A phenylalanine sits exposed on one helix of the Bsl1637 protein from Bradyrhizobium, with acidic side chains for neighbours. It marks one end of a long, mostly helical site that runs through aliphatic residues to a cluster of arginines. A 69-residue helical minibinder was edited against this site. All structures here were computed, and every verdict on binding came from a prediction about the interface, not from a measurement.

The target sequence: MTINTRNLRQITALRSQALEVLAANQARAADQSLSPADRQVATFDAEEAQAVLGILDSVKLNLGRRRQARSLHAYALF

The starting binder: MSEEDQLIFDAVLEQLRLMDRFDEKAKDFSPEQLAEKKKKNAPIRKSLIEIATDIVEEALKEALEEENN

Computed backbone of the complex, before any changes:
Amino acid sequence: MTINTRNLRQITALRSQALEVLAANQARAADQSLSPADRQVATFDAEEAQAVLGILDSVKLNLGRRRQARSLHAYALF
Amino acid sequence: MSEEDQLIFDAVLEQLRLMDRFDEKAKDFSPEQLAEKKKKNAPIRKSLIEIATDIVEEALKEALEEENN
């Protein structure tokens, strides 16, 4: 397994984890059985998870654009 | 370092910096809430550091091989 493939798997795993953290904390923020302080922490943690997803989604988008550009370049050379 | 490795490395550093900024914002949380946040973040920080270290180590190995060739 190449270093590139391993790192992409790790980024994908981090993204999946951030999605789970986001969903869990959004549910906690809406959970009326929790104290206001606990719901406020959940809202804070959800905001952090959303920002992390923004970073990790940007990586996947940029990798996709670079692969498309390489394919167009290779096609143009033929 | 490849363009893909550079993108991943930059994102890893950006996430670490973001987590540090959020930890600074969280400094007024209760001691129990801070301890739980630190516990949950520790494996994430470890994974991020490992990815960055792997990329740097591979780039260094490639540079040394090119110098020796």
């Amino acid at each position: 397994m190449t270093i590139n493939t391993r790192n992409l798997r790790q980024i994908t795993a981090l993204r999946s984890q951030a999605l789970e953290v986001l969903a869990a904390n959004q549910a906690r923020a809406a959970d009326q059985s929790l104290s206001p302080a606990d719901r406020q922490v959940a809202t804070f943690d959800a905001e952090e998870a959303q920002a992390v997803l923004g970073i990790l989604d940007s990586v996947k988008l940029n990798l996709g654009r670079r692969r498309q550009a390489r394919s167009l370049h290779a096609y143009a050379l033929f | 370092m490849s363009e893909e490795d550079q993108l991943i490395f930059d994102a890893v550093l950006e996430q670490l910096r973001l987590m540090d900024r959020f930890d600074e914002k969280a400094k007024d949380f209760s001691p129990e809430q801070l301890a739980e946040k630190k516990k949950k973040n520790a494996p994430i920080r470890k994974s991020l550091i490992e990815i960055a270290t792997d990329i740097v180590e591979e780039a260094l190995k490639e540079a040394l091989e090119e110098e020796n060739n």

Each step applied its edits to the running best, initially the starting binder, and was compared with it. Edited positions always belong to the binder.

Step 1 was I8Y + A26F, written here as I8->Y + A26->F. I8 lay against target N7 and I11, and A26 against target F44. The pair was predicted to be severely damaging. No reliable pose emerged, so there were no new contacts to read. Both edits put a large ring where a smaller side chain already met the target, and either may have caused crowding.

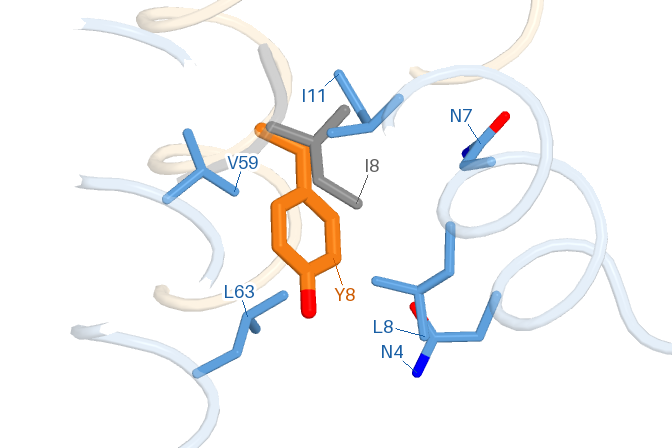
I8->Y, laid onto the earlier pose near target N7, I11, V59 and L63, with the old side chain gray, the new one orange and target residues blue. Each close-up shows one of several predicted models, with close polar atoms joined by dashes; only those that persist from model to model count as bonds in the text.

In step 2, A11->G + S47->T, the old alanine only grazed target I55 and V59, and the serine hardly reached target L14. Together the edits were predicted to be clearly advantageous, and the variant became the running best. G11 stayed as marginal as the alanine, while T47 rested against target Q10 and L14. Threonine's extra methyl group plausibly filled a gap, although contacts also rearranged around the target's arginines, and neither edit was tried alone.

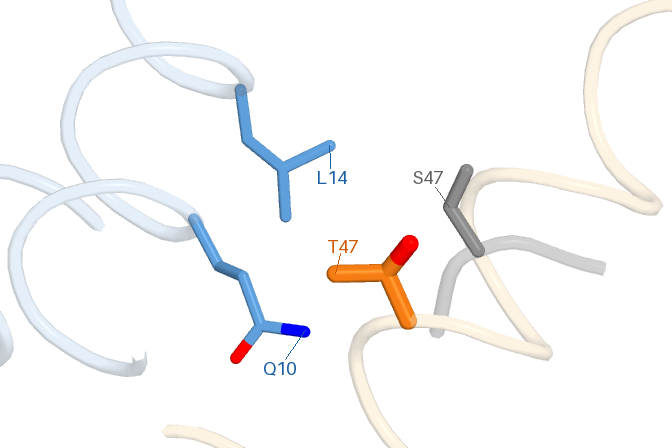
S47->T beside target Q10 and L14.

Step 3 made the single edit F22->N, replacing a ring that lay against target F44, E47 and E48. The prediction was that this would be highly damaging. N22 still touched target F44 and E48 and hydrogen-bonded to the latter, but lost E47. A new hydrogen bond apparently could not repay the loss of a broad nonpolar face.

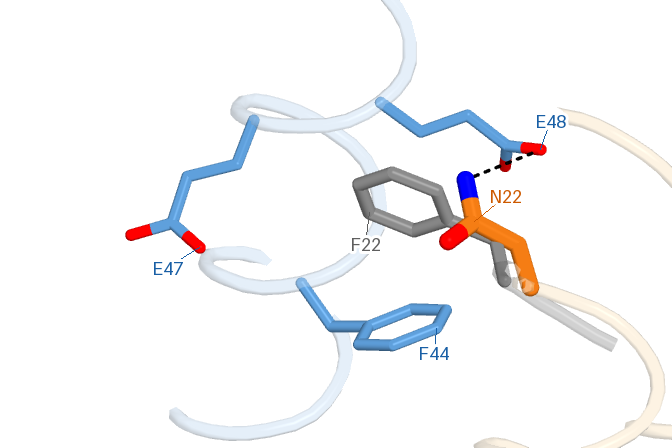
F22->N among target F44, E47 and E48.

Step 4, F22->S + E58->L, changed the same ring along with a glutamate that formed salt bridges to target R66 and R70. This combination was predicted to be strongly damaging. S22 reached only target E48, with a hydrogen bond, and L58 leaned on target I3. Losing the contact with target F44 could account for the result, though the lost salt bridges may have contributed.

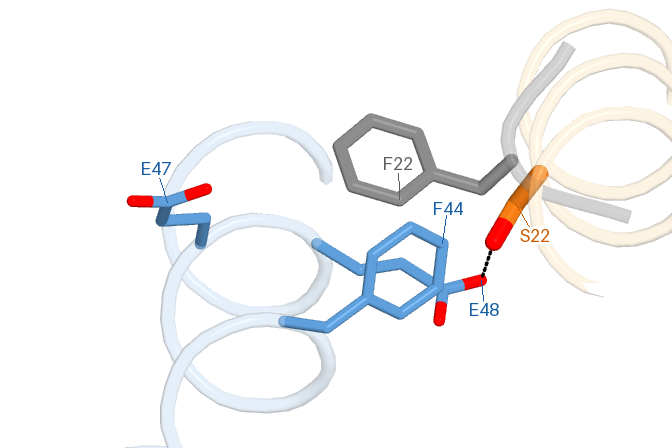
F22->S with target F44, E47 and E48.

L7->I + F22->H followed in step 5. L7 touched target N62, and F22 still spanned target F44, E47 and E48. The edits were predicted to be very damaging. The binder's I7 kept its contact, while H22 touched target F44 and E48 and hydrogen-bonded to the F44 backbone. The isoleucine cannot be cleared, but all three polar replacements for F22 lost target E47, suggesting that the position needs phenylalanine's size and hydrophobicity.

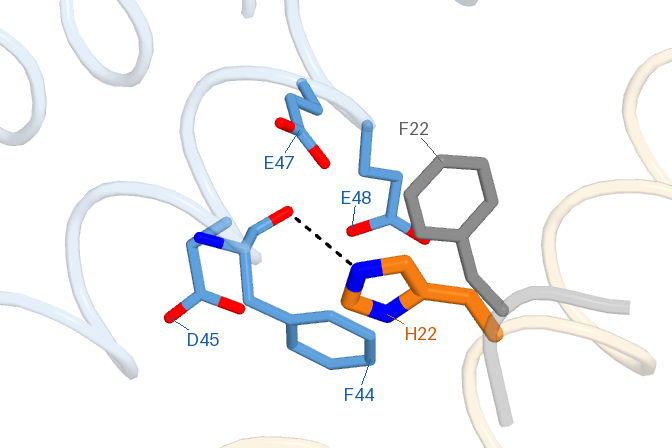
F22->H near target F44, D45, E47 and E48.

Step 6 tried L18->Y, at a leucine nestled against target A51 and I55. On its own, this edit was predicted to be severely damaging, and the binder could not be placed with confidence. A target alanine lets the two helices approach closely, probably leaving too little room for a rigid ring with a polar tip.

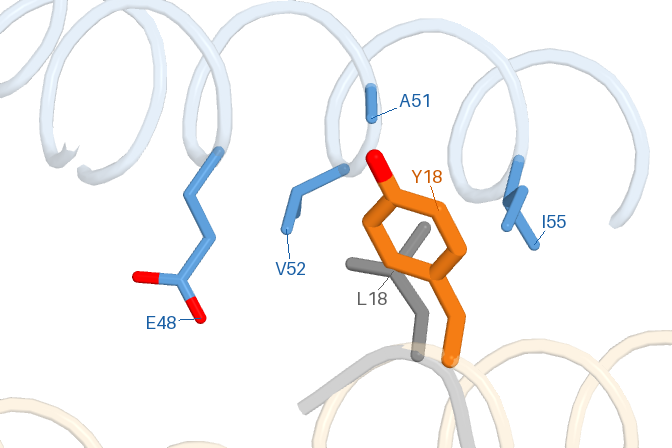
L18->Y facing target E48, A51, V52 and I55.

In step 7, E58->T removed the glutamate paired with target R66 and R70. The edit was predicted to be tolerated, with little change, and was not kept. T58 made no lasting contact, but the binder's E3 gained a salt bridge to target R66 and its E4 one to R70. Other acids could seemingly stand in, which also points to F22->S as the likelier problem in step 4.

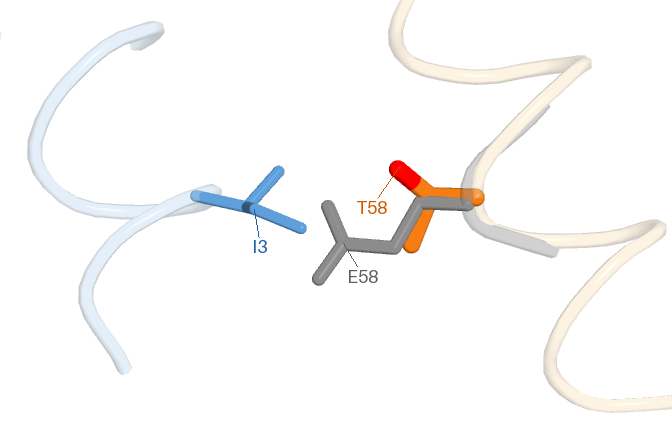
E58->T near target I3, with the old binder laid onto the new pose.

Step 8 combined I8->W + D54->L. In the running best, I8 touched target N62, L63 and R66, while D54 touched target I3, formed a salt bridge with R6 and hydrogen-bonded to N7. The variant's edits were predicted to be heavily damaging, and its pose was too uncertain to interpret. Tryptophan may have been too bulky, or the aspartate's polar links may have been missed; this step could not separate the two.

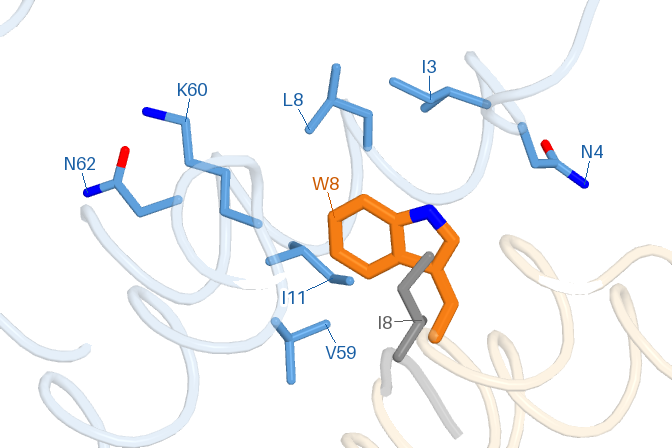
I8->W amid target I3, N4, I11, V59 and N62.

Step 9, L48->A + I51->V, shortened two side chains on the binder's second helix. L48 met target L14, and I51 met target N7, Q10 and I11. Trimming both was predicted to be badly damaging. The model found no dependable arrangement for the complex. The smaller residues probably left a hollow at the interface or weakened the binder's own core.

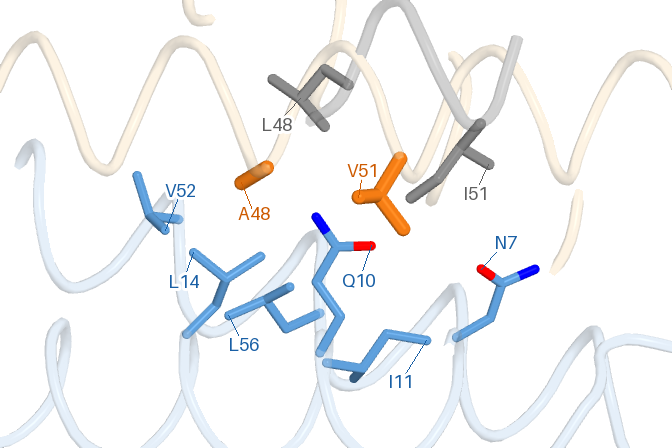
L48->A + I51->V opposite target N7, Q10, I11 and L14.

For step 10, the edits were E4->Y + Q15->M. E4 lay along target R65 and R66, and Q15 against target V52, I55 and L56. The pair was predicted to be plainly advantageous and joined the running best. The pose shifted: Y4 spread over target M1, T2, I3, L63, R66 and R67, and M15 added target L14 to the glutamine's partners. Tyrosine can lie along arginine side chains, and methionine suits an aliphatic patch better than an amide does, so either or both may have helped.

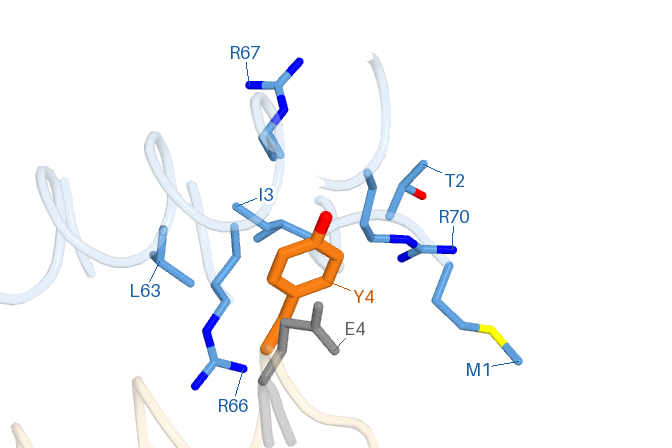
E4->Y among target M1, T2, I3, L63, R66, R67 and R70, with the old binder laid onto the new pose.

Step 11 introduced I8->S + E50->Y. I8 now sat against target I11 and L63, while E50 only brushed target Q10. These edits were predicted to be very damaging. The binder shifted, S8 retained target L63 but lost I11, and Y50 found no stable partner. Since E50 had contributed little contact, the small, polar serine was the more plausible cause.

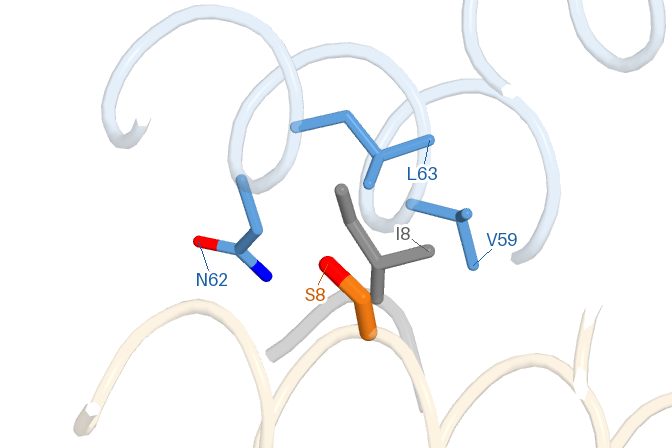
I8->S near target V59, N62 and L63, with the old binder laid onto the new pose.

Step 12 reversed a charge with E58->R, at a glutamate that by then had no consistent contact with the target. The prediction rated it clearly advantageous, and it was carried forward. R58 lay against target N4 and hydrogen-bonded to N7, and the binder's D54 switched its hydrogen bond from target Q10 to N7. Arginine's length and hydrogen-bond donors likely let an idle position reach these asparagines, something threonine had not done in the earlier background.

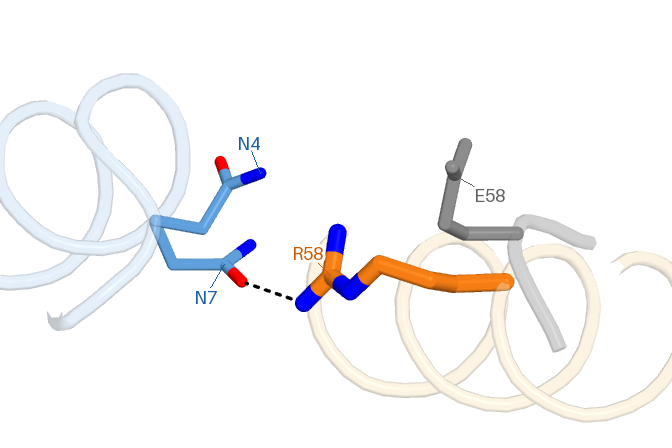
E58->R beside target N4 and N7.

Step 13 was Y4->E + I44->E. Y4 covered the target's first three residues plus L63, R66, R67 and R70, and the binder's I44 touched target L14, Q17, A18 and V21. Installing the two glutamates was predicted to be strongly damaging. E4 kept target L63 and made a salt bridge with R67, while E44 held only target L14. The salt bridge seemingly did not replace the ring's coverage, though a charge on the largely nonpolar patch at binder position 44 may have been just as costly.

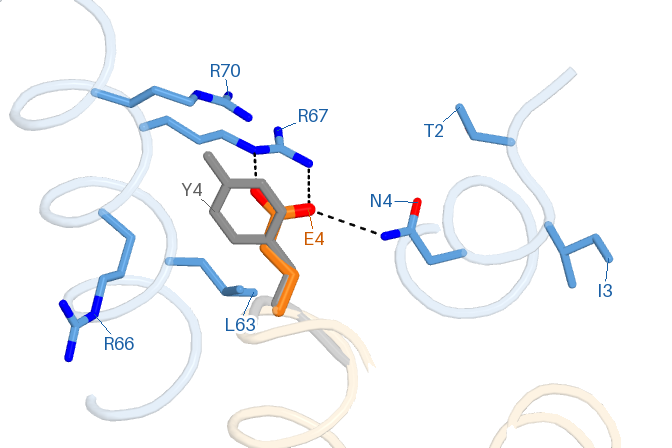
Y4->E with target T2, I3, L63, R66, R67 and R70.

In step 14, E3->P replaced a glutamate that lay against target R66 and R70 and formed salt bridges with both. The edit was predicted to be tolerated, leaving the running best in place. P3 touched target M1 and R66. Exposed salt bridges often contribute little, and proline fits readily in the first turn of a helix, which may explain the indifference.

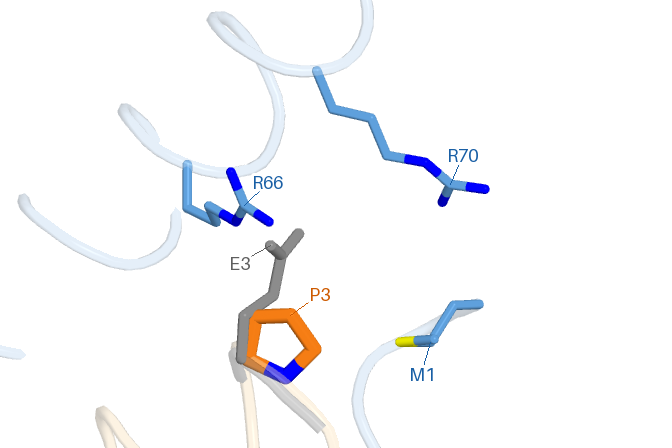
E3->P near target M1, R66 and R70.

Step 15 paired I44->V + D54->L. I44 faced target L14, Q17, A18 and V21, and D54 held a salt bridge to target R6 and a hydrogen bond to N7. Predicted to be tolerated, the pair made no real difference and was not adopted. V44 touched only target Q17, L54 rested on target R6, and the binder's I51 gained target I11. The aspartate's polar links thus looked dispensable here, hinting that tryptophan had been the trouble in step 8.

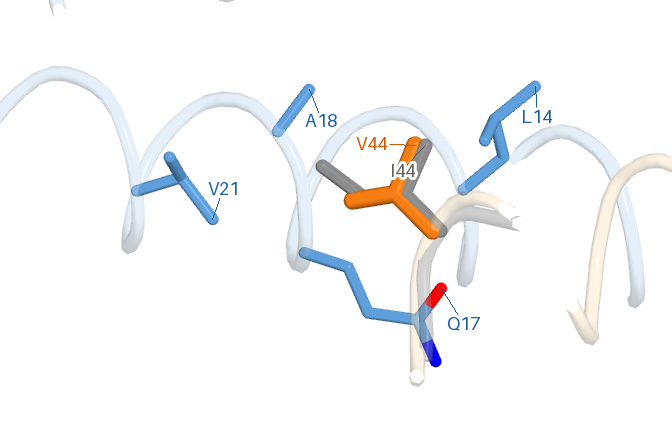
I44->V facing target L14, Q17, A18 and V21.

Step 16, E3->I + I44->V, altered the glutamate bridging target R66 and R70 and the isoleucine over target L14, Q17, A18 and V21. The changes were predicted to be tolerated, and the running best stood. The binder's I3 touched target R66, and V44 again kept just target Q17. The contacts alone do not explain why these losses cost so little.

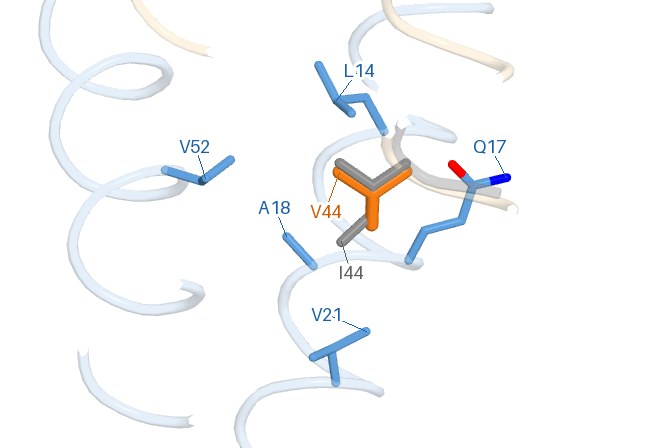
I44->V with target L14, Q17, A18, V21 and V52.

Step 17 applied I8->F + D23->K. I8 contacted target I11 and L63, and D23 sat close to the like-charged target E48. The result was predicted to be severely damaging. F8 touched target I3, N7, I11, V59 and L63, while K23 found no steady partner. More contacts did not mean a better fit, and they offer no clear explanation. Every variant changing position 8, whether larger or smaller, fared badly, which suggests a need for isoleucine's shape, although each carried a second edit.

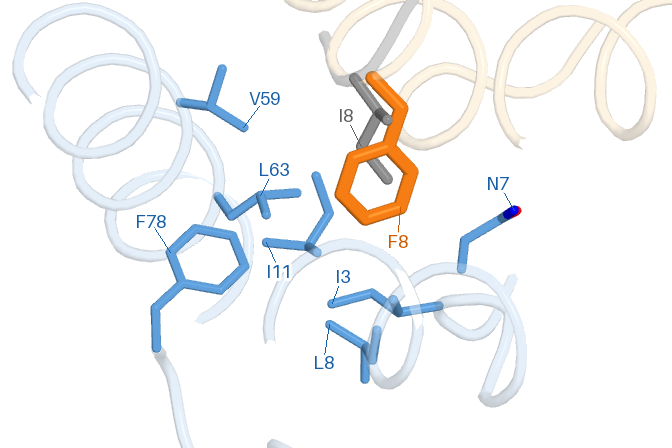
I8->F among target I3, N7, I11, V59 and L63.

The overall best was the design from step 12, carrying E4->Y + A11->G + Q15->M + S47->T + E58->R. Its interface was modelled with confidence, and it was predicted to be far better than the start.

Its sequence: MSEYDQLIFDGVLEMLRLMDRFDEKAKDFSPEQLAEKKKKNAPIRKTLIEIATDIVERALKEALEEENN

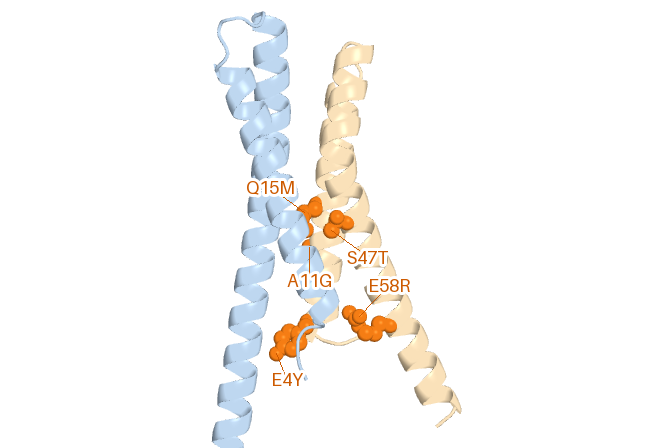
The whole final complex, with the target pale blue, the binder pale orange and the side chains that differ from the start as orange spheres.

The predictions favor a binder that covers this long site with well-fitted nonpolar side chains. The clearest preferences are phenylalanine at binder position 22, against target F44, E47 and E48, and leucine at 18, against target A51 and I55. Paired edits also support isoleucine at 8, full-sized aliphatic residues at 48 and 51, and isoleucine or valine at 44. The gains came with tyrosine at 4 between the target's N-terminus and its arginines, methionine at 15 on the aliphatic patch, threonine at 47 alongside glycine at 11, and arginine at 58 reaching target N4 and N7. Only the arginine was shown to help by itself.

The salt bridges from binder positions 3 and 54 appear negotiable. The predictions disfavor polar replacements at 22, aromatic rings at 8 or 18, serine at 8, trimming 48 and 51 together, and placing glutamates at both 4 and 44.